Designing a small binder for a cyclophilin-like protein from Prolixibacteraceae

Arg50 stands out in this target site: it is the only arginine there, a long positive side chain on a loop that runs from Leu47 to Thr54. Around it lie Lys46 and Asp52, also charged, and a greasier stretch from Phe70 to Leu73. Asn75, Ser87 and Gly88 complete the surface. The target is a cyclophilin-like fold protein, and the binder is a single chain of 65 residues. Each candidate starts from the current lead and replaces it only if it is predicted to bind better. Every verdict on binding here is read from a modelled interface, and the structures are computed too; nothing has been measured.

Target sequence: MKIRIHSKNTVLTATLNESKTAINFAALLPVNLNLDDYGQSSKISKLAQRLDVTDADDGFAPKAGDIIYFAPLGNIAIFYEDVKYSSGLIKIGELDGNAKALKAIENIKARIDLTEQDAYNVLSMLKNKELQEDE
Starting binder sequence: SERFKGLDPRFVVENPDPYAEQSVEFGLPEDAEDMAEFLREMGLPEEAEELLRKVREARERKARQ

Here is the predicted structure of the unmutated complex.
Amino acid sequence: MKIRIHSKNTVLTATLNESKTAINFAALLPVNLNLDDYGQSSKISKLAQRLDVTDADDGFAPKAGDIIYFAPLGNIAIFYEDVKYSSGLIKIGELDGNAKALKAIENIKARIDLTEQDAYNVLSMLKNKELQEDE
Amino acid sequence: SERFKGLDPRFVVENPDPYAEQSVEFGLPEDAEDMAEFLREMGLPEEAEELLRKVREARERKARQ
Repeated sequence: MKIRIHSKNTVLTATLNESKTAINFAALLPVNLNLDDYGQSSKISKLAQRLDVTDADDGFAPKAGDIIYFAPLGNIAIFYEDVKYSSGLIKIGELDGNAKALKAIENIKARIDLTEQDAYNVLSMLKNKELQEDE
Repeated sequence: SERFKGLDPRFVVENPDPYAEQSVEFGLPEDAEDMAEFLREMGLPEEAEELLRKVREARERKARQ
């Protein structure tokens, strides 16, 4: 599923995976996020809602381009460097292009949205997940 | 328990440093107490107190910058 990350002069695209956590994130779109640099490795913003992490693995070792949810605080992060494994990191997607270009940008005021086609797909995916849980 | 839907407490208690660092920078004031209460509910009261200590230490380091 493709998402768009609109900033002042740039539009980036990313691809979400099919995890429940990623679908939950897509269902919040569109959102406005103020992404600030963290640890010289990622741009981070708090989400207004916590995502469902029921099926998630214990943690992850992020790579440049990964879009990660930090479950304990409900933060969304876009990594531009590789980082060692940490608990509570859940991969939900990845940037389509050059993530290392984010390093030079101190703060990103972003609007993140879906295409109209993918907005329809999210509704279908939520319906299918609910039906499977009932079985 | 619905506050932390699906969260495994091991995400926090095995290494609280990432939580503490991000809590200072991106957390709400009540987040650490809410997490500590969740840990106590899960039977981890010592880990809850350790988390709060780590958060306080991280806040103090930030205040010195």

1. What happens with threonine in place of Gln22 and glycine in place of Phe26, both on the binder's second helix? The pair is predicted to impair binding, so the starting design remains the current lead. Neither the lead nor the candidate settles into a dependable position on the target, so there are no contacts to compare. Glycine removes the whole aromatic side chain at 26, which may cost greasy surface, but the two edits cannot be told apart.

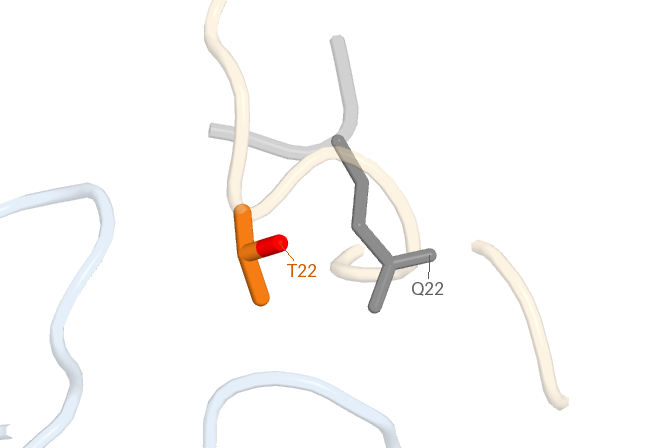
Threonine in place of Gln22, with the old side chain gray and the new one orange; no target residue (these would be blue) is close enough to be drawn, and the old binder is laid onto the new pose. The close-ups each come from a single predicted structure, whose polar contacts are dashed; the discussion ignores those that don't recur across predictions.

2. Does the binder loop after helix 2 tolerate alanine in place of Leu28? This single edit is expected to hurt, and leucine stays. The model still gives no trustworthy placement before or after, so contacts cannot explain the result. Alanine is greasy like leucine but much smaller, and the lost bulk may matter.

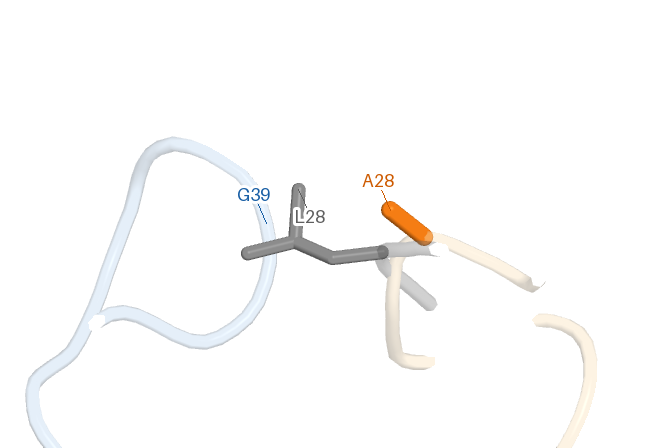
Alanine in place of Leu28, near the target's Gly39, with the old binder laid onto the new pose.

3. What does a slightly larger side chain do on helix 4, with valine in place of Ala58? On its own, this candidate is predicted to bind more weakly than the current lead, which is kept. Both versions lack a reliable pose, so nothing shows whether residue 58 comes near the target at all. The reason stays open.

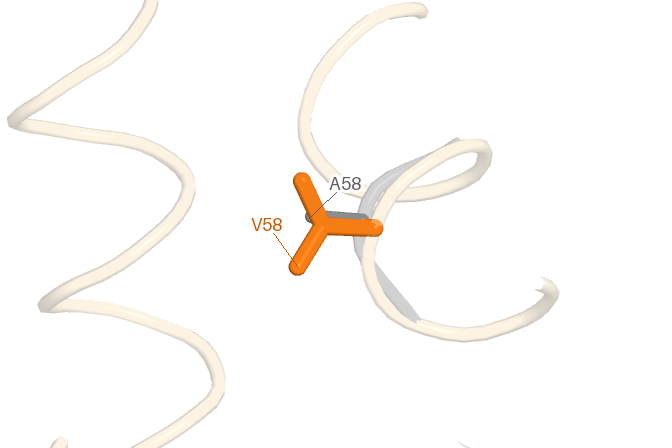
Valine in place of Ala58, with the old binder laid onto the new pose and no target residue close enough to be drawn.

4. Can four edits work together: glutamate in place of Leu7, alanine in place of Glu14, alanine in place of Ser23 and tyrosine in place of Phe26? The set is predicted to impair binding and is dropped. Position 7 is in a loop, 14 on helix 1, and 23 and 26 on helix 2. No dependable contacts exist on either side of the comparison. Glutamate puts a negative charge where a greasy side chain was, a plausible cost, though any of the four could be responsible.

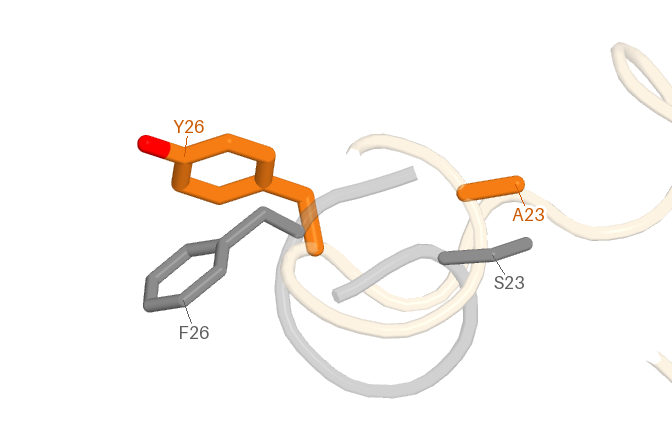
Tyrosine in place of Phe26 and alanine in place of Ser23, with the old binder laid onto the new pose and no target residue close enough to be drawn.

5. What if two aromatic rings go at once, with aspartate in place of Phe11 on helix 1 and serine in place of Phe26 on helix 2? The candidate is expected to hurt, and both phenylalanines stay. As before, neither design has a placement firm enough to yield contacts. Both edits trade a large greasy group for a small polar one, which may weaken any greasy packing, but their effects are not separated.

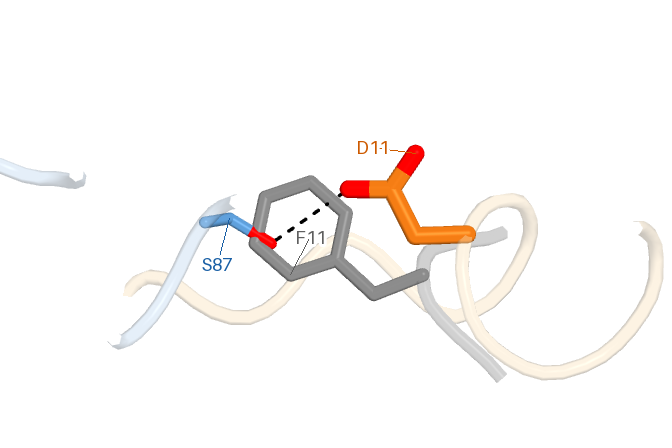
Aspartate in place of Phe11, near the target's Ser87, with the old binder laid onto the new pose.

6. Is a gentler edit at 26 acceptable, with tyrosine in place of Phe26 alongside asparagine in place of Arg10 on helix 1? This candidate, too, is predicted to bind more weakly than the current lead. Tyrosine keeps the ring and adds a hydroxyl, while asparagine gives up arginine's positive charge. Without a settled pose, the model does not show which change matters, or why.

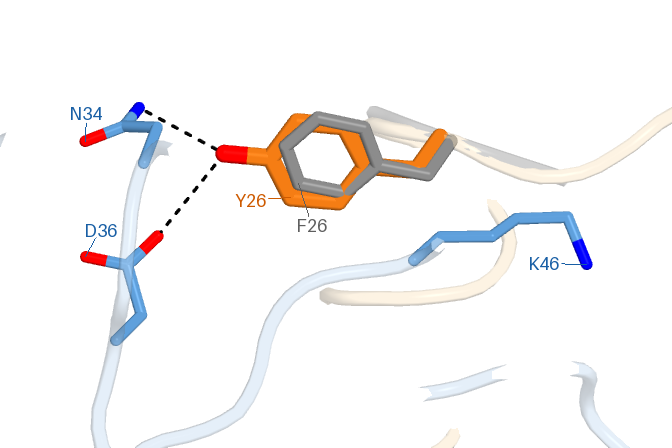
Tyrosine in place of Phe26, near the target's Asn34, Asp36 and Lys46, with the old binder laid onto the new pose.

7. How does the binder's first loop respond to isoleucine in place of Phe4 and alanine in place of Gly6? Binding is predicted to be impaired, and the current lead is unchanged. Isoleucine stays greasy but loses the aromatic ring; alanine adds a small side chain where glycine has none. Either could be unwelcome, but no reliable contacts exist to choose between them.

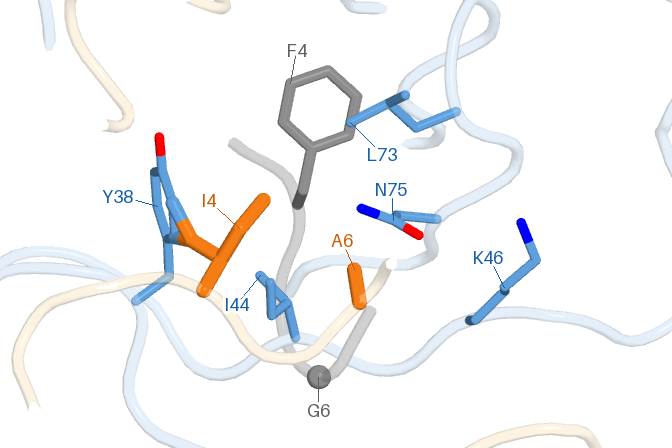
Isoleucine in place of Phe4 and alanine in place of Gly6, near the target's Tyr38, Ile44, Lys46, Leu73 and Asn75, with the old binder laid onto the new pose.

8. What do leucine in place of Phe11, on helix 1, and tryptophan in place of Met42, on helix 3, do as a pair? They are predicted to bind far more tightly, and both edits are carried into the new lead. The model now places the binder with confidence. Leu11 rests against the target's Asp58 and Ser87, and its backbone hydrogen-bonds to Ser87. Trp42 makes no lasting contact with the target. Leucine is greasy but smaller than phenylalanine, which may suit this spot; still, the pair was tried together, so the gain belongs to neither edit alone.

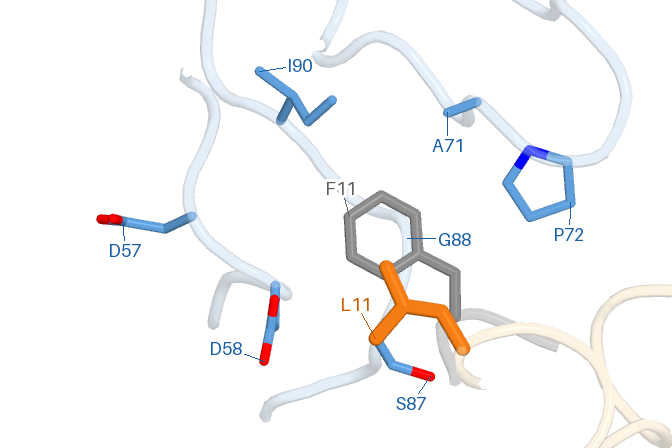
Leucine in place of Phe11, among the target's Asp57, Asp58, Ala71, Pro72, Ser87, Gly88 and Ile90.

9. Can the first loop do without a side chain, with glycine in place of Lys5? This lone edit is predicted to improve binding by a large margin, and Gly5 joins the lead. Lys5 lies against the target's Leu51 and Asp52, and its backbone pairs by hydrogen bond with the backbone of Val53. Glycine gives up the side-chain contacts and keeps the backbone pairing. The lysine side chain therefore seems dispensable, but the contacts do not account for so large a gain.

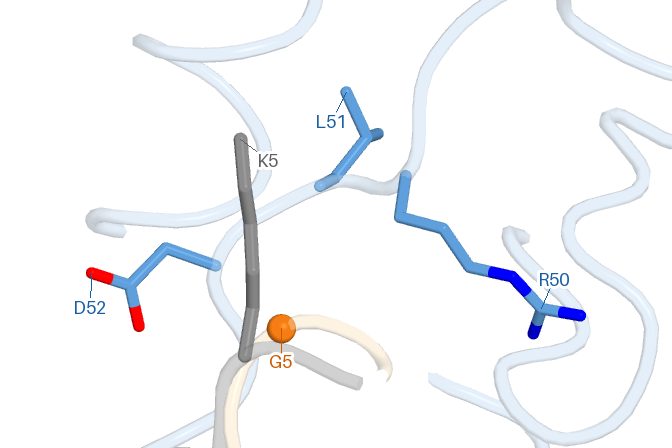
Glycine in place of Lys5, beside the target's Arg50, Leu51 and Asp52.

10. What follows from alanine in place of Glu21, alanine in place of Phe26, lysine in place of Leu28 and glutamate in place of Asp31? The set is predicted to bind far more weakly, and the confident pose is lost. In the current lead, Glu21 hydrogen-bonds to the target's Tyr38, Phe26 packs against Tyr38 and Ile44, Leu28 lies on Lys46, and Asp31 forms a salt bridge with Lys46 while touching Leu73. Lysine at 28 would bring a second positive charge close to Lys46, a likely source of repulsion, but the blame cannot be divided among four edits.

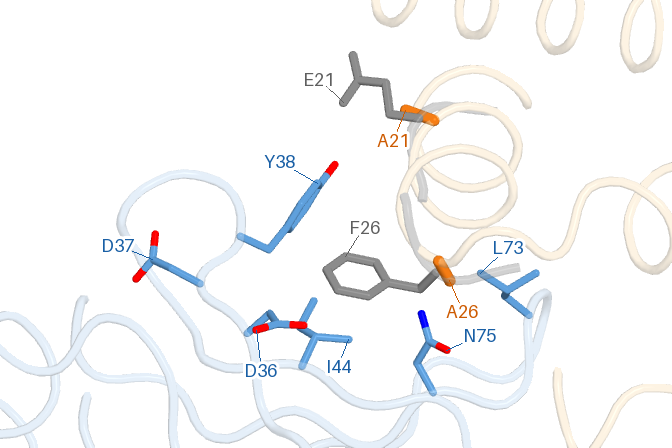
Alanine in place of Phe26 and of Glu21, near the target's Asp36, Asp37, Tyr38, Ile44, Leu73 and Asn75, with the variant laid onto the earlier design's pose.

11. Can a polar side chain serve on helix 2, with glutamine in place of Phe26 and tyrosine in place of Leu44 in a loop? Together these edits are expected to hurt badly, and the lead stands. Phe26 packs on the target's Tyr38 and Ile44, whereas Leu44 has no steady partner there. The candidate has no dependable pose, so its contacts cannot show whether glutamine, tyrosine or the combination is at fault.

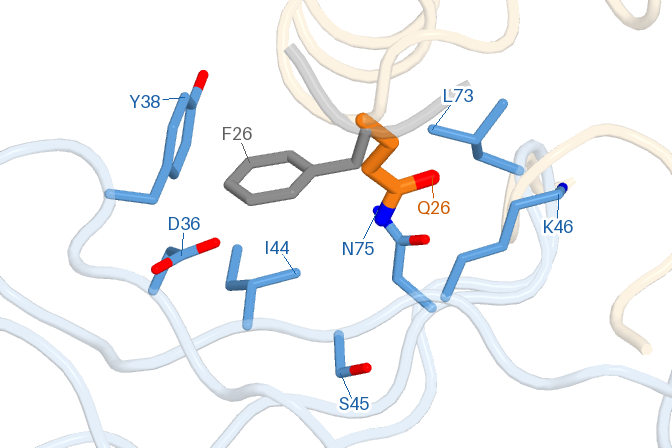
Glutamine in place of Phe26, near the target's Asp36, Tyr38, Ile44, Ser45, Lys46, Leu73 and Asn75, with the variant laid onto the earlier design's pose.

12. What if serine replaces Gly6, glutamate replaces Leu7, threonine replaces Tyr19 and arginine replaces Phe26? Binding is predicted to be strongly impaired, with no reliable placement left. In the lead, Gly6 lightly grazes the target's Val53 and Thr54, Leu7 packs against Ala71, Tyr19 covers Pro72 and Leu73, and Phe26 meets Tyr38 and Ile44. Swapping greasy Leu7 for a charged residue beside Ala71 is a plausible part of the loss, but four edits share it.

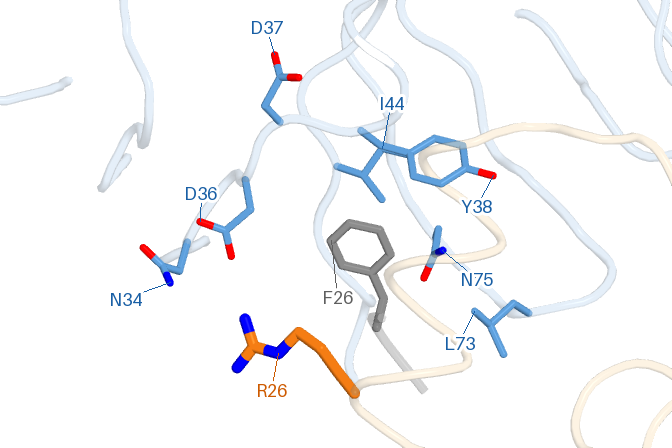
Arginine in place of Phe26, near the target's Asn34, Asp36, Asp37, Tyr38, Ile44, Leu73 and Asn75, with the variant laid onto the earlier design's pose.

13. How does a mixed set fare: methionine in place of Ser1, leucine in place of Val12, methionine in place of Gln22 and asparagine in place of Phe26? It is predicted to bind far more weakly, although many contacts survive. Residue 1 has no steady contact either way, and residue 12 packs on the target's Pro72 in both versions. Gln22 touches Tyr38 and Phe70 and hydrogen-bonds to Asn75; Met22 adds packing on Leu73 but loses that bond. Asn26 keeps Ile44, gives up Tyr38, and gains hydrogen bonds to Asn75 and to the backbone of Lys46. Elsewhere, Leu7 gains Pro72 and Tyr19 gains Phe70. Methionine's side chain is poorly suited to replace glutamine's hydrogen bonding, but these contacts do not explain so large a drop.

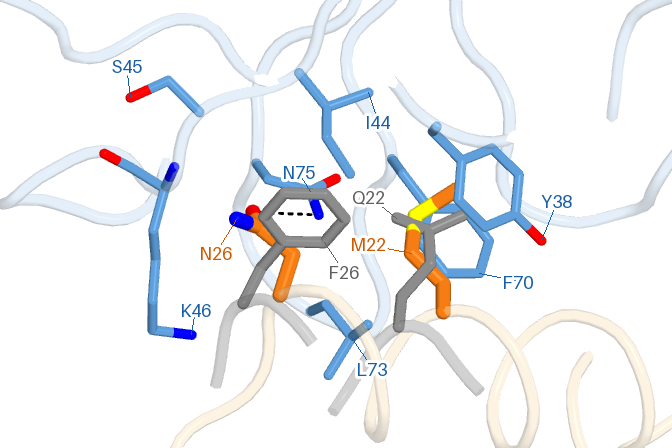
Methionine in place of Gln22 and asparagine in place of Phe26, among the target's Tyr38, Ile44, Ser45, Lys46, Phe70, Leu73 and Asn75.

14. And what of leucine in place of Glu2, isoleucine in place of Pro16, glutamine in place of Phe26 and valine in place of Ala58? This set is predicted to bind more tightly, a plain gain, and all four edits enter the lead. The binder shifts on the target. Leu2, in the first loop, now packs on Thr54, where Glu2 had no steady contact. Gln26 leaves Tyr38 and Ile44 for Lys46, which it packs against and hydrogen-bonds through its own backbone. Leu11 trades Asp58 for Pro72 and Gly88, Asn15 gains Pro72, and Val12 and Tyr19 let go of Pro72. Residues 16 and 58 have no steady contact before or after. Greasy Leu2 finding a partner may help, but the set cannot be split. Gln26 and Val58 both appeared earlier in candidates that were turned down, so their value seems to depend on the rest of the design.

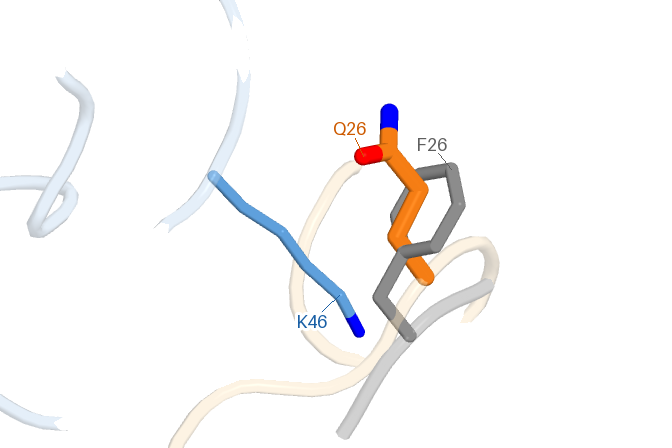
Glutamine in place of Phe26, beside the target's Lys46, with the old binder laid onto the new pose.

15. Does the shifted pose accept alanine in place of Pro18, arginine in place of Gln22, serine in place of Pro29 and glutamine in place of Glu30? The set is expected to hurt severely, and the model loses its confident placement. In the lead, Pro18 only brushes the target's Leu73. Gln22 packs on Leu73, and its side chain hydrogen-bonds to the Leu73 backbone and to Asn75. Pro29 sits against Gln49, and Glu30 forms a salt bridge with Arg50. Glutamine has no charge, so it cannot keep that salt bridge, a likely but unproven share of the damage.

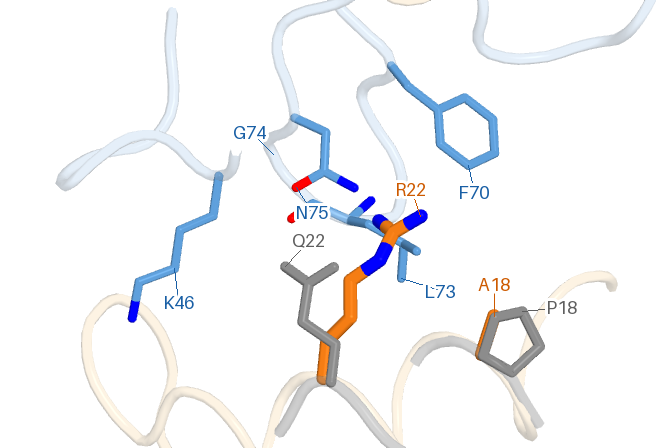
Arginine in place of Gln22 and alanine in place of Pro18, near the target's Lys46, Phe70, Leu73, Gly74 and Asn75, with the variant laid onto the earlier design's pose.

16. Is there room in the first loop for valine in place of Gly6? This single edit is predicted to impair binding greatly, and the dependable pose disappears. Gly6 comes only lightly against the target's Val53 and Thr54. With nothing else changed, the loss belongs to valine, whose added bulk probably does not fit so close to the target.

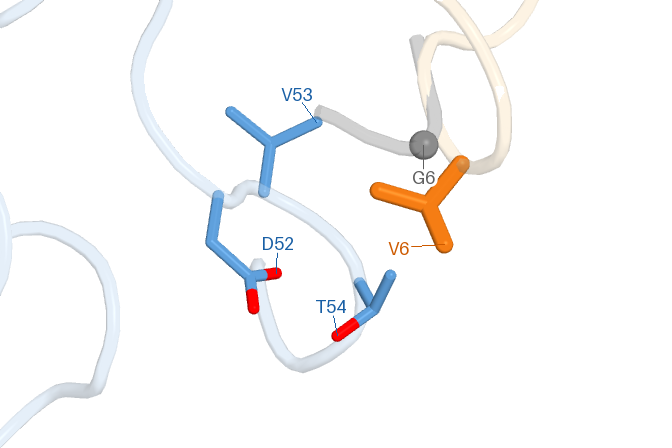
Valine in place of Gly6, beside the target's Asp52, Val53 and Thr54, with the variant laid onto the earlier design's pose.

17. What do arginine in place of Leu7, valine in place of Pro18, glutamate in place of Gly27 and glycine in place of Met35 do together? They are predicted to bind far more weakly, again without a reliable pose, and the lead is kept. Leu7 packs on the target's Ala71, while Pro18, Gly27 and Met35 lightly touch Leu73, Lys46 and Arg50 in turn. A charged arginine is a poor match for small, greasy Ala71, which may contribute, but the four edits are not separated.

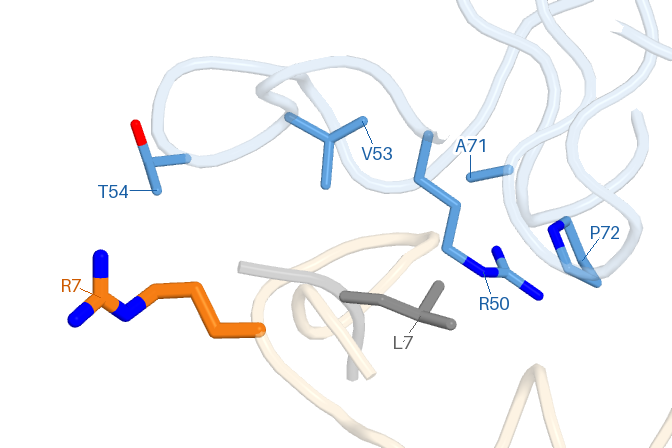
Arginine in place of Leu7, near the target's Arg50, Val53, Thr54, Ala71 and Pro72, with the variant laid onto the earlier design's pose.

The best design overall is the lead from the fourteenth candidate, predicted to bind far more tightly than the start. It carries Leu2, Gly5, Leu11, Ile16, Gln26, Trp42 and Val58.

Final binder sequence: SLRFGGLDPRLVVENIDPYAEQSVEQGLPEDAEDMAEFLREWGLPEEAEELLRKVREVRERKARQ

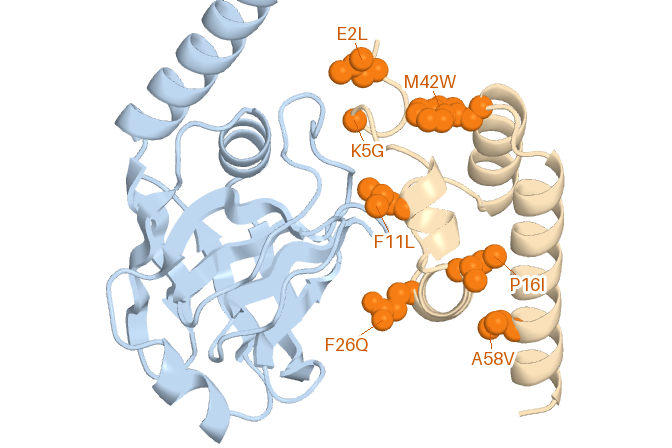
The whole final complex, with the target pale blue, the binder pale orange, and the side chains that differ from the start shown as orange spheres.

What, then, does this target want from a binder? The predictions favor a first loop that lies close along the target's Arg50 to Thr54. Glycine at 5 keeps the backbone pairing with Val53, and its benefit is tested alone. Glycine at 6 also looks important: valine alone fails there, and alanine and serine appear only in failing sets. Leu2 packs on Thr54 and Phe4 on Arg50.

Next to the target's Ala71, Pro72 and Leu73, greasy side chains are favored. Leucine at 7 packs on Ala71, and every set that puts a charge there fares worse. Leucine at 11 reaches Pro72, Ser87 and Gly88, while Tyr19 and Leu28 cover Leu73. Shrinking Leu28 to alanine hurts even by itself, though that was tested before any confident pose existed.

Polar partners matter at the edges. Gln22 hydrogen-bonds to Asn75 and to the Leu73 backbone, and Glu30 offers Arg50 an opposite charge; replacements at either position appear only in sets that fare worse. Position 26 is less settled. Glutamine sits there in the best design, beside Lys46, but also in one failing set, so it should be judged with its neighbors. The predictions advise against bulk at 6, charge at 7 and loss of the negative charge at 30, the last with some doubt because it was never tested alone.